A tryptophan on a β-strand is the most distinctive residue of this site, offering a binder both a broad aromatic ring and backbone groups for hydrogen bonding. It belongs to our target, a peptidase C1A papain C-terminal domain-containing protein from Chelicerata. The binder is a nanobody, numbered sequentially along its chain. All structures and binding effects described here are computed, not measured.

Target sequence: MWRGRVPANEDDIIQEIYANGPVQALILVKEDFFLYRSGVYKIMRISETLPSEFRRSGWHSVSILGWGVDRSQYRPIKNWLCANSWGHGWGENGYFRIVRGEDESQIESFVLAVWG

Starting nanobody: DVQLQESGGGLVQAGGSLRLSCAASGSTSKLHERGWWRQAPGKEREFVARILVVGLTDLADSVKGRFTISIDSAENTLALQMNRLKPEDTAVYYCFAESLREYWGQGTQVTVSS

Modelled complex:
Amino acid sequence: MWRGRVPANEDDIIQEIYANGPVQALILVKEDFFLYRSGVYKIMRISETLPSEFRRSGWHSVSILGWGVDRSQYRPIKNWLCANSWGHGWGENGYFRIVRGEDESQIESFVLAVWG
Amino acid sequence: DVQLQESGGGLVQAGGSLRLSCAASGSTSKLHERGWWRQAPGKEREFVARILVVGLTDLADSVKGRFTISIDSAENTLALQMNRLKPEDTAVYYCFAESLREYWGQGTQVTVSS
Repeated sequence: MWRGRVPANEDDIIQEIYANGPVQALILVKEDFFLYRSGVYKIMRISETLPSEFRRSGWHSVSILGWGVDRSQYRPIKNWLCANSWGHGWGENGYFRIVRGEDESQIESFVLAVWG
Repeated sequence: DVQLQESGGGLVQAGGSLRLSCAASGSTSKLHERGWWRQAPGKEREFVARILVVGLTDLADSVKGRFTISIDSAENTLALQMNRLKPEDTAVYYCFAESLREYWGQGTQVTVSS
């Protein structure tokens, strides 16, 4: 059951998740996302230099479960914790993390609140 | 609010093992991250390990392969298993949790003698 669209900004999404739990987001999937295995995803700039037949993209629905900061790296990386629907063999046991605060793959642009 | 209480610190010989525990109480259902940080004398507090609400973990490069982080949700207890300890691991270890704000324990001293 959808409650409504969350405003397209980091802080409002955080507040919605904190108050009401996971939200759904539409992200624009590029081909490098299919190769994601672990860590905090950000689109590779190299994928933008490929011929158009190799730069396939499509809208895909994911759940944003939470947020955090990956401090295991030299430079801290703000991230969303997300669930995908491509099975437990993809990504981090079916989950992924993605850069937060930069509208990466438009994850912060099309967010829908869910309520039960 | 969340209250965190560490235990399990102490003195151990280099090469030895130690298990830290952090009991959490209060409003823990909204925590999306729990972890451990440490502070050696004269140094800034540094990241050690974290575990996310779905069970994914991150560890600092300096402890990978030696430390394991886990959570017992039935007991609402975060654990840090520390193996093959080195004198460089000597520090006060702080339990950490986060939702909209950060929560910190009081710290437990770990001393690794050579």

The tryptophan is target W67. At the start, binder H32 in CDR1 packs against it and hydrogen-bonds to its backbone, while binder K30, S99 and L100 touch target Y18 on a helix. CDR2 lies across target V69, L81, E92, Y95 and R97. Each candidate is built from the working design, the best so far, and compared with it.

## Candidate 1: H32Q+L56F+E98R

The H32Q+L56F+E98R variant is predicted to bind more strongly than the starting nanobody. In CDR3, E98 has no steady contact, whereas the longer R98, a hydrogen-bond donor, reaches the backbone of target W67. Q32 preserves histidine's hydrogen bond and packing at W67, and F56 in CDR2 touches target E92 as leucine did. The new hydrogen bond plausibly outweighs some packing lost by binder F47 and L52, although no substitution is tested alone. This becomes the working design.

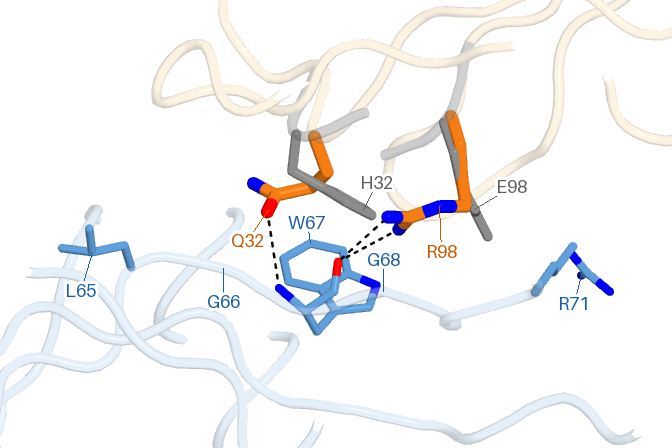
H32Q and E98R near target G66, W67 and G68, with old side chains in gray, new ones in orange and target residues in blue. Throughout, dashed lines are the polar contacts of just the one model drawn; some don't hold up in repeat predictions, and the text doesn't count them.

## Candidate 2: V54G+G55V

For V54G+G55V, the predicted change in binding is an increase. The pair moves a valine one step along CDR2. V54 lay against target L81 and Y95; now G54 makes no steady contact and V55 covers Y95. Binder L52 regains target L81, and V53 settles onto L65 and L81. A flexible glycine may let the loop fit this hydrophobic patch more closely. Both substitutions are carried forward.

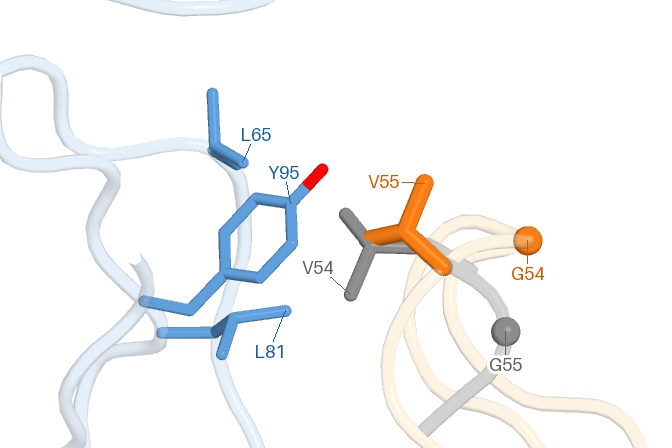
V54G and G55V beside target L65, L81 and Y95.

## Candidate 3: L52P+V53P

The L52P+V53P form is predicted to grip the target far less tightly. In CDR2, P52 gives up leucine's contact with target L81, and P53 keeps L81 but loses L65. Binder Q32 and R50 also lose their hydrogen bonds to the backbone of target W67 and V69, respectively. Consecutive prolines restrict a backbone severely, so a distorted loop is a likely cause. The working design stays.

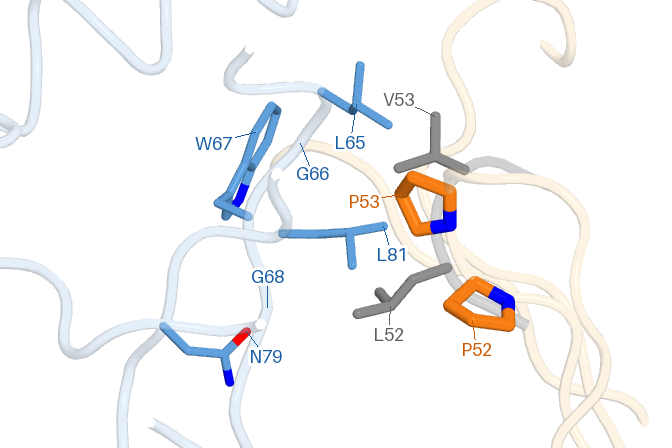
L52P and V53P near target L65, W67 and L81.

## Candidate 4: D58W+L100N

The D58W+L100N variant loses a great deal of predicted affinity. It has no reliable modelled pose, so we can reason only from the old contacts. D58, in CDR2, sits near the like charge of target D70, and tryptophan removes that charge but adds much bulk. L100, in CDR3, packs against target Q15, Y18 and W67, a largely aromatic surface that probably suits polar asparagine poorly. Neither substitution is kept.

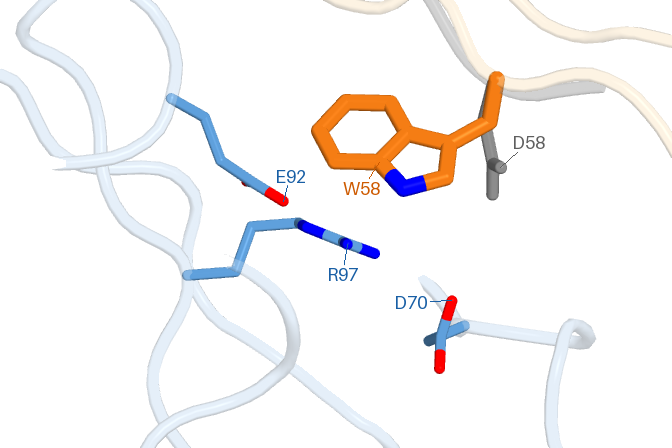
D58W near target D70, E92 and R97, with the variant overlaid on the working design's pose.

## Candidate 5: F56Y+R98F

F56Y+R98F is expected to lower affinity sharply. In the working design, F56 spans target L81, E92 and R97. Tyrosine hydrogen-bonds to E92 and packs there, but leaves the other two. F98 packs against target W67 and G68, yet its ring cannot supply arginine's hydrogen bond to the W67 backbone. New salt bridges, from binder R50 to target D70 and binder E102 to target R71, apparently do not compensate. The pair is set aside.

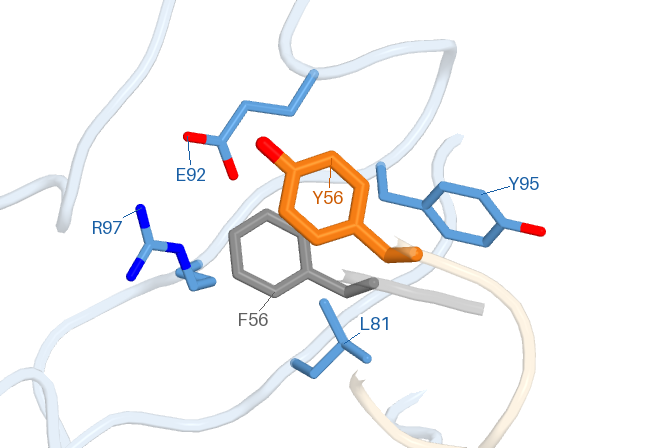
F56Y among target L81, E92, Y95 and R97.

## Candidate 6: S99L+L100F

Against the working design, S99L+L100F lowers predicted affinity. In CDR3, L99 adds target W67 to serine's contact with Y18, while F100 retains Y18 and W67 but loses Q15. Farther off, binder F56 slips from target R97, and framework W37 from target R71. Larger side chains in this loop may shift the rest of the binder. The working design is unchanged.

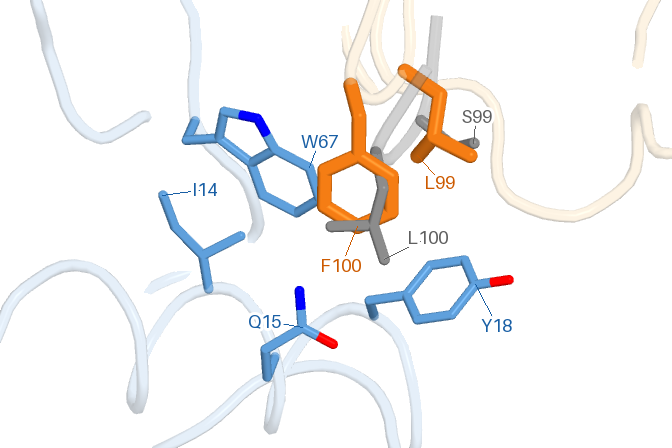
S99L and L100F beside target Q15, Y18 and W67.

## Candidate 7: F56I+R98Y+L100F

The F56I+R98Y+L100F variant is predicted to bind less strongly than the working design. I56 touches only target Y95, in place of L81, E92 and R97. Y98 packs against target G68 and V69 without arginine's bond to W67, and F100 trades target Q15 for I14. Binder S99 gains a backbone hydrogen bond to W67, but K30 and R50 lose theirs to target A19 and V69. On balance the rearrangement seems unfavorable, and it is not adopted.

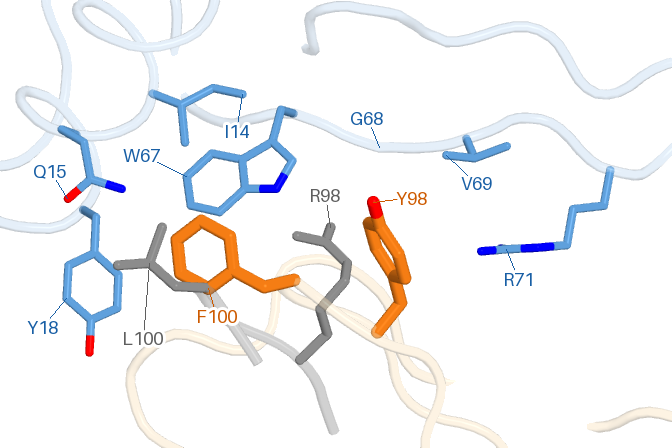
R98Y and L100F near target I14, Y18, W67, G68 and V69.

## Candidate 8: Q32H+F56I

For Q32H+F56I, the computed change in binding is a large decrease. Restored H32 keeps the hydrogen bond to target W67 and extends its packing to G66 and L81. I56 exchanges target L81 for Y95 while retaining E92 and R97. Notice that binder R98, though unchanged, loses both its hydrogen bond and its packing at W67. That indirect loss may matter more than the local gains. We keep the working design.

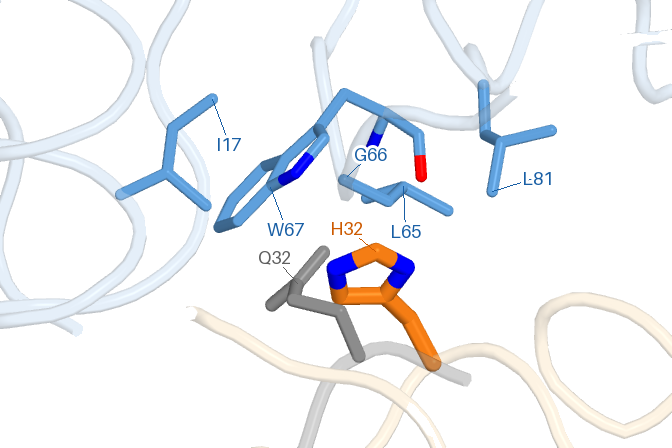
Q32H beside target G66, W67 and L81.

## Candidate 9: K30A+T57I

The K30A+T57I form is predicted to grip the target far more tightly. In CDR1, A30 still packs against target Y18, though lysine's hydrogen bonds to the backbone of Y18 and A19 are gone. In CDR2, I57 only grazes target R97, where threonine had no steady contact. Its neighbor F56, however, now also reaches target Y95 and F96. Better seating of that ring may explain the gain, but we cannot say which substitution brings it about. This is the new working design.

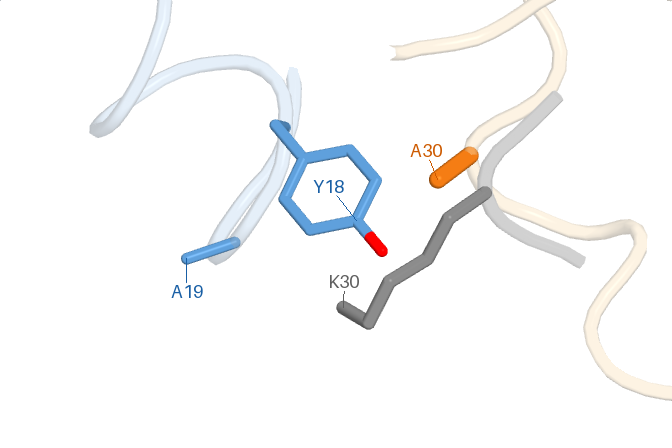
K30A beside target Y18 and A19.

## Candidate 10: Q32W+R98Y

The Q32W+R98Y variant suffers a large predicted loss of affinity, and its placement on the target is uncertain. Both Q32 and R98 hydrogen-bond to the backbone of target W67 in the working design. Bulky rings in their place could crowd the strand and disrupt those bonds, though no new contacts are available to confirm this. The pair is dropped.

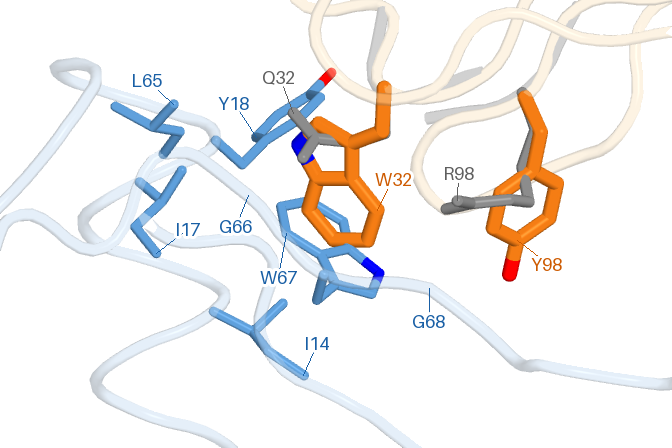
Q32W and R98Y near target Y18, G66, W67 and G68, with the variant overlaid on the working design's pose.

## Candidate 11: L52I+D58S

L52I+D58S is expected to reduce affinity greatly. I52 packs against target L81 as leucine does. In the working design D58 forms a salt bridge with target R97, whereas short, neutral S58 makes no steady contact. Binder R50 also loses its hydrogen bond to target V69. The missing polar links offer a likely explanation, although isoleucine's branching close to the backbone could contribute. Neither substitution goes forward.

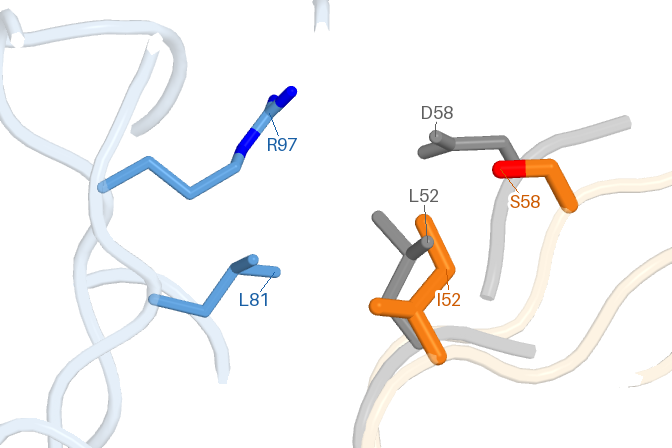
L52I and D58S near target L81 and R97.

## Candidate 12: Q32L+V55L+L100T

Relative to the working design, Q32L+V55L+L100T lowers predicted affinity steeply. No dependable pose emerges, so the chemistry is only suggestive. Leucine's side chain cannot replace the hydrogen bond from Q32 to target W67. L55 is longer than the valine resting on target Y95, and T100 offers less nonpolar surface than leucine to target Y18 and W67. The working design stands.

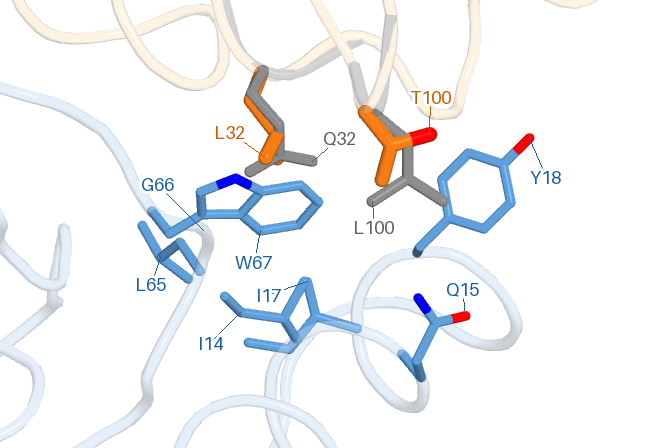
Q32L and L100T near target Y18, G66 and W67, with the variant overlaid on the working design's pose.

## Candidate 13: F56L+R98L

The F56L+R98L variant is predicted to bind much less strongly than the working design. Where F56 covers target L81, E92, Y95, F96 and R97, leucine reaches only E92. L98 merely brushes target W67 and G68 and lacks arginine's hydrogen bond. The salt bridge from binder D58 to target R97 also breaks, and new polar contacts from binder R50 and S99 seem insufficient to offset these losses. The candidate is discarded.

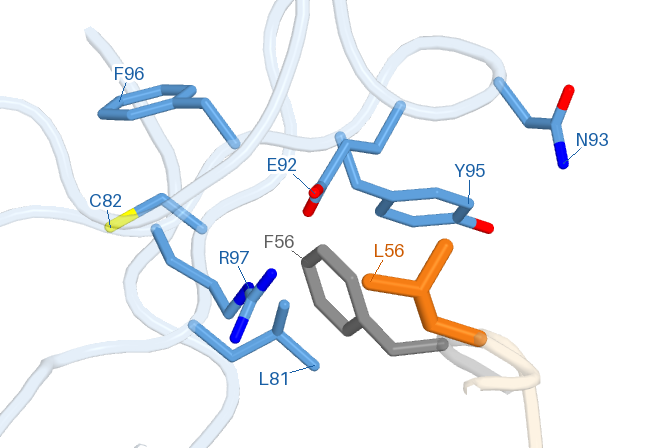
F56L among target L81, E92, Y95, F96 and R97.

## Candidate 14: V55Q+R98M

For V55Q+R98M, the predicted change in binding is a steep decline. Polar Q55 abandons valine's contact with target Y95, and neighboring F56 loses target F96 and R97. Methionine is long and flexible like arginine, but has no side-chain donor, and M98 only skims target W67 and G68. Length alone appears not to reproduce what R98 does. We retain the working design.

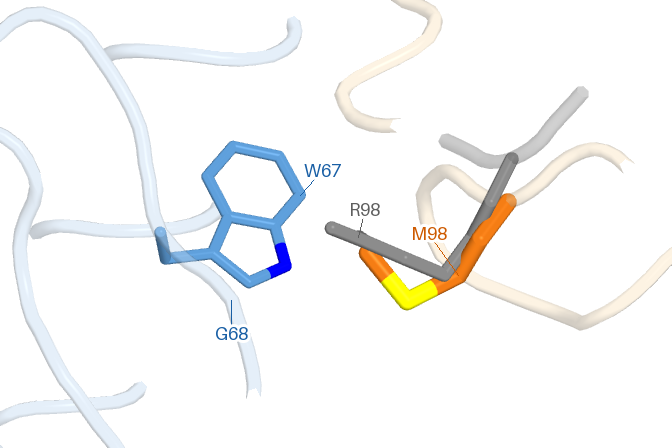
R98M beside target W67 and G68.

## Candidate 15: L52F+F56R+R98P

The L52F+F56R+R98P form is predicted to hold the target far more loosely, and cannot be positioned with confidence. F52 adds bulk where leucine meets target L81. R56 replaces a broadly packed ring with a positive charge close to target R97, and proline cannot make the hydrogen bond from R98 to target W67. Any of these could be responsible, and none is kept.

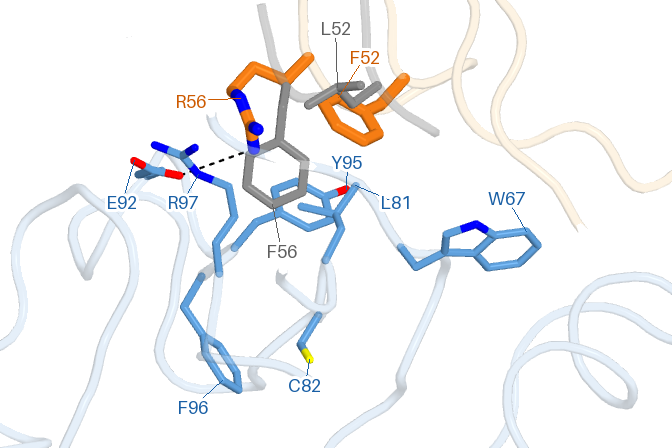
L52F and F56R near target L81, E92, Y95, F96 and R97.

## Candidate 16: R50H+L52F+L100I

The R50H+L52F+L100I variant gives up much of its predicted affinity. In CDR2, R50 hydrogen-bonds to the backbone of target V69, while the shorter H50 makes only glancing contact. F52 adds target G68 and V69 to its packing on L81, and I100 meets target Y18 and W67 as leucine does. Binder D58 also moves near the like charge of target D70. That repulsion and the lost hydrogen bond may outweigh the added packing. The working design remains.

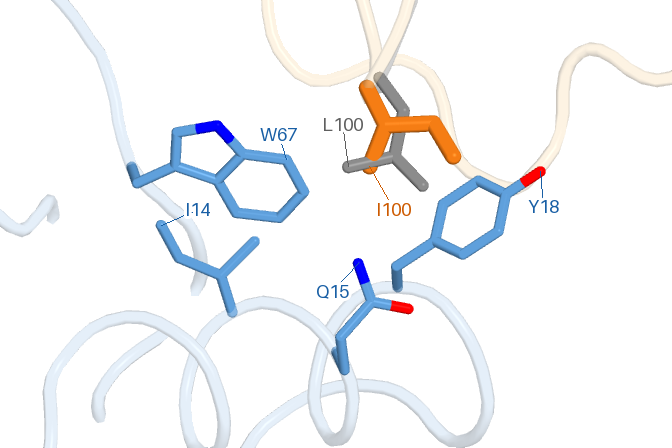
L100I beside target Y18 and W67.

## Candidate 17: R50P+R98I

R50P+R98I is expected to weaken binding greatly, and yields no trustworthy pose. The two arginines hydrogen-bond to the same target strand, R50 at V69 and R98 at W67. Neither replacement has a side-chain donor, and proline may also disturb the binder's own strand. Losing both attachments is a reasonable explanation. These substitutions are not adopted.

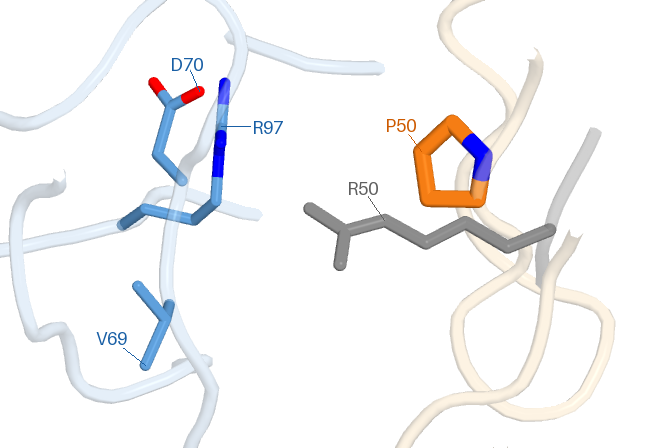
R50P near target V69, D70 and R97.

## The resulting design

The best design overall is candidate 9, which carries K30A+H32Q+V54G+G55V+L56F+T57I+E98R. It is predicted to bind far more strongly than the starting nanobody, with a confidently modelled interface.

Final sequence: DVQLQESGGGLVQAGGSLRLSCAASGSTSALQERGWWRQAPGKEREFVARILVGVFIDLADSVKGRFTISIDSAENTLALQMNRLKPEDTAVYYCFARSLREYWGQGTQVTVSS

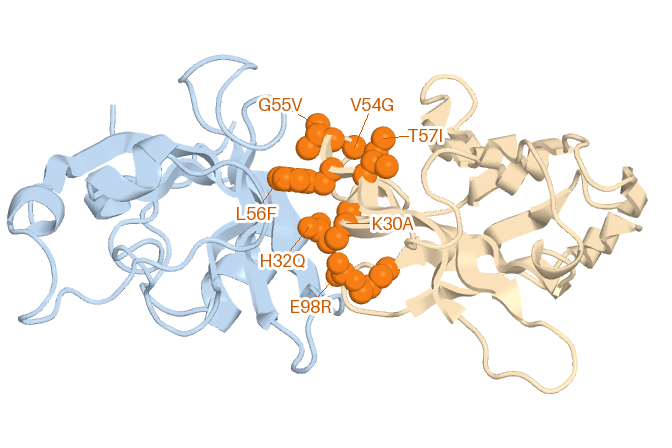
The final complex, with the target in pale blue, the binder in pale orange and side chains that differ from the start as orange spheres.

## What the target asks of a binder

The predictions favor side chains that donate hydrogen bonds to the target's strand backbone: binder Q32 and R98 at W67, and R50 at V69. Every candidate that replaces either arginine fares worse. Since all candidates combine substitutions, these preferences are inferred from recurring patterns.

They also favor close nonpolar packing by CDR2, with L52 and V53 on target L81, V55 on Y95, and phenylalanine at 56 spanning L81, E92 and Y95 through R97. Glycine at 54 and isoleucine at 57 accompany this arrangement while making little or no contact themselves. An acidic residue at 58 pairs with target R97. At target Y18, small A30 and S99 suffice, with L100 bridging Y18 and W67.

The predictions argue against prolines in CDR2, extra bulk at 32, 52 or 99, a polar residue at 55, and replacing F56 or L100, even with similar side chains. Above all, they disfavor trading the hydrogen bonds to the W67–V69 strand for hydrophobic bulk.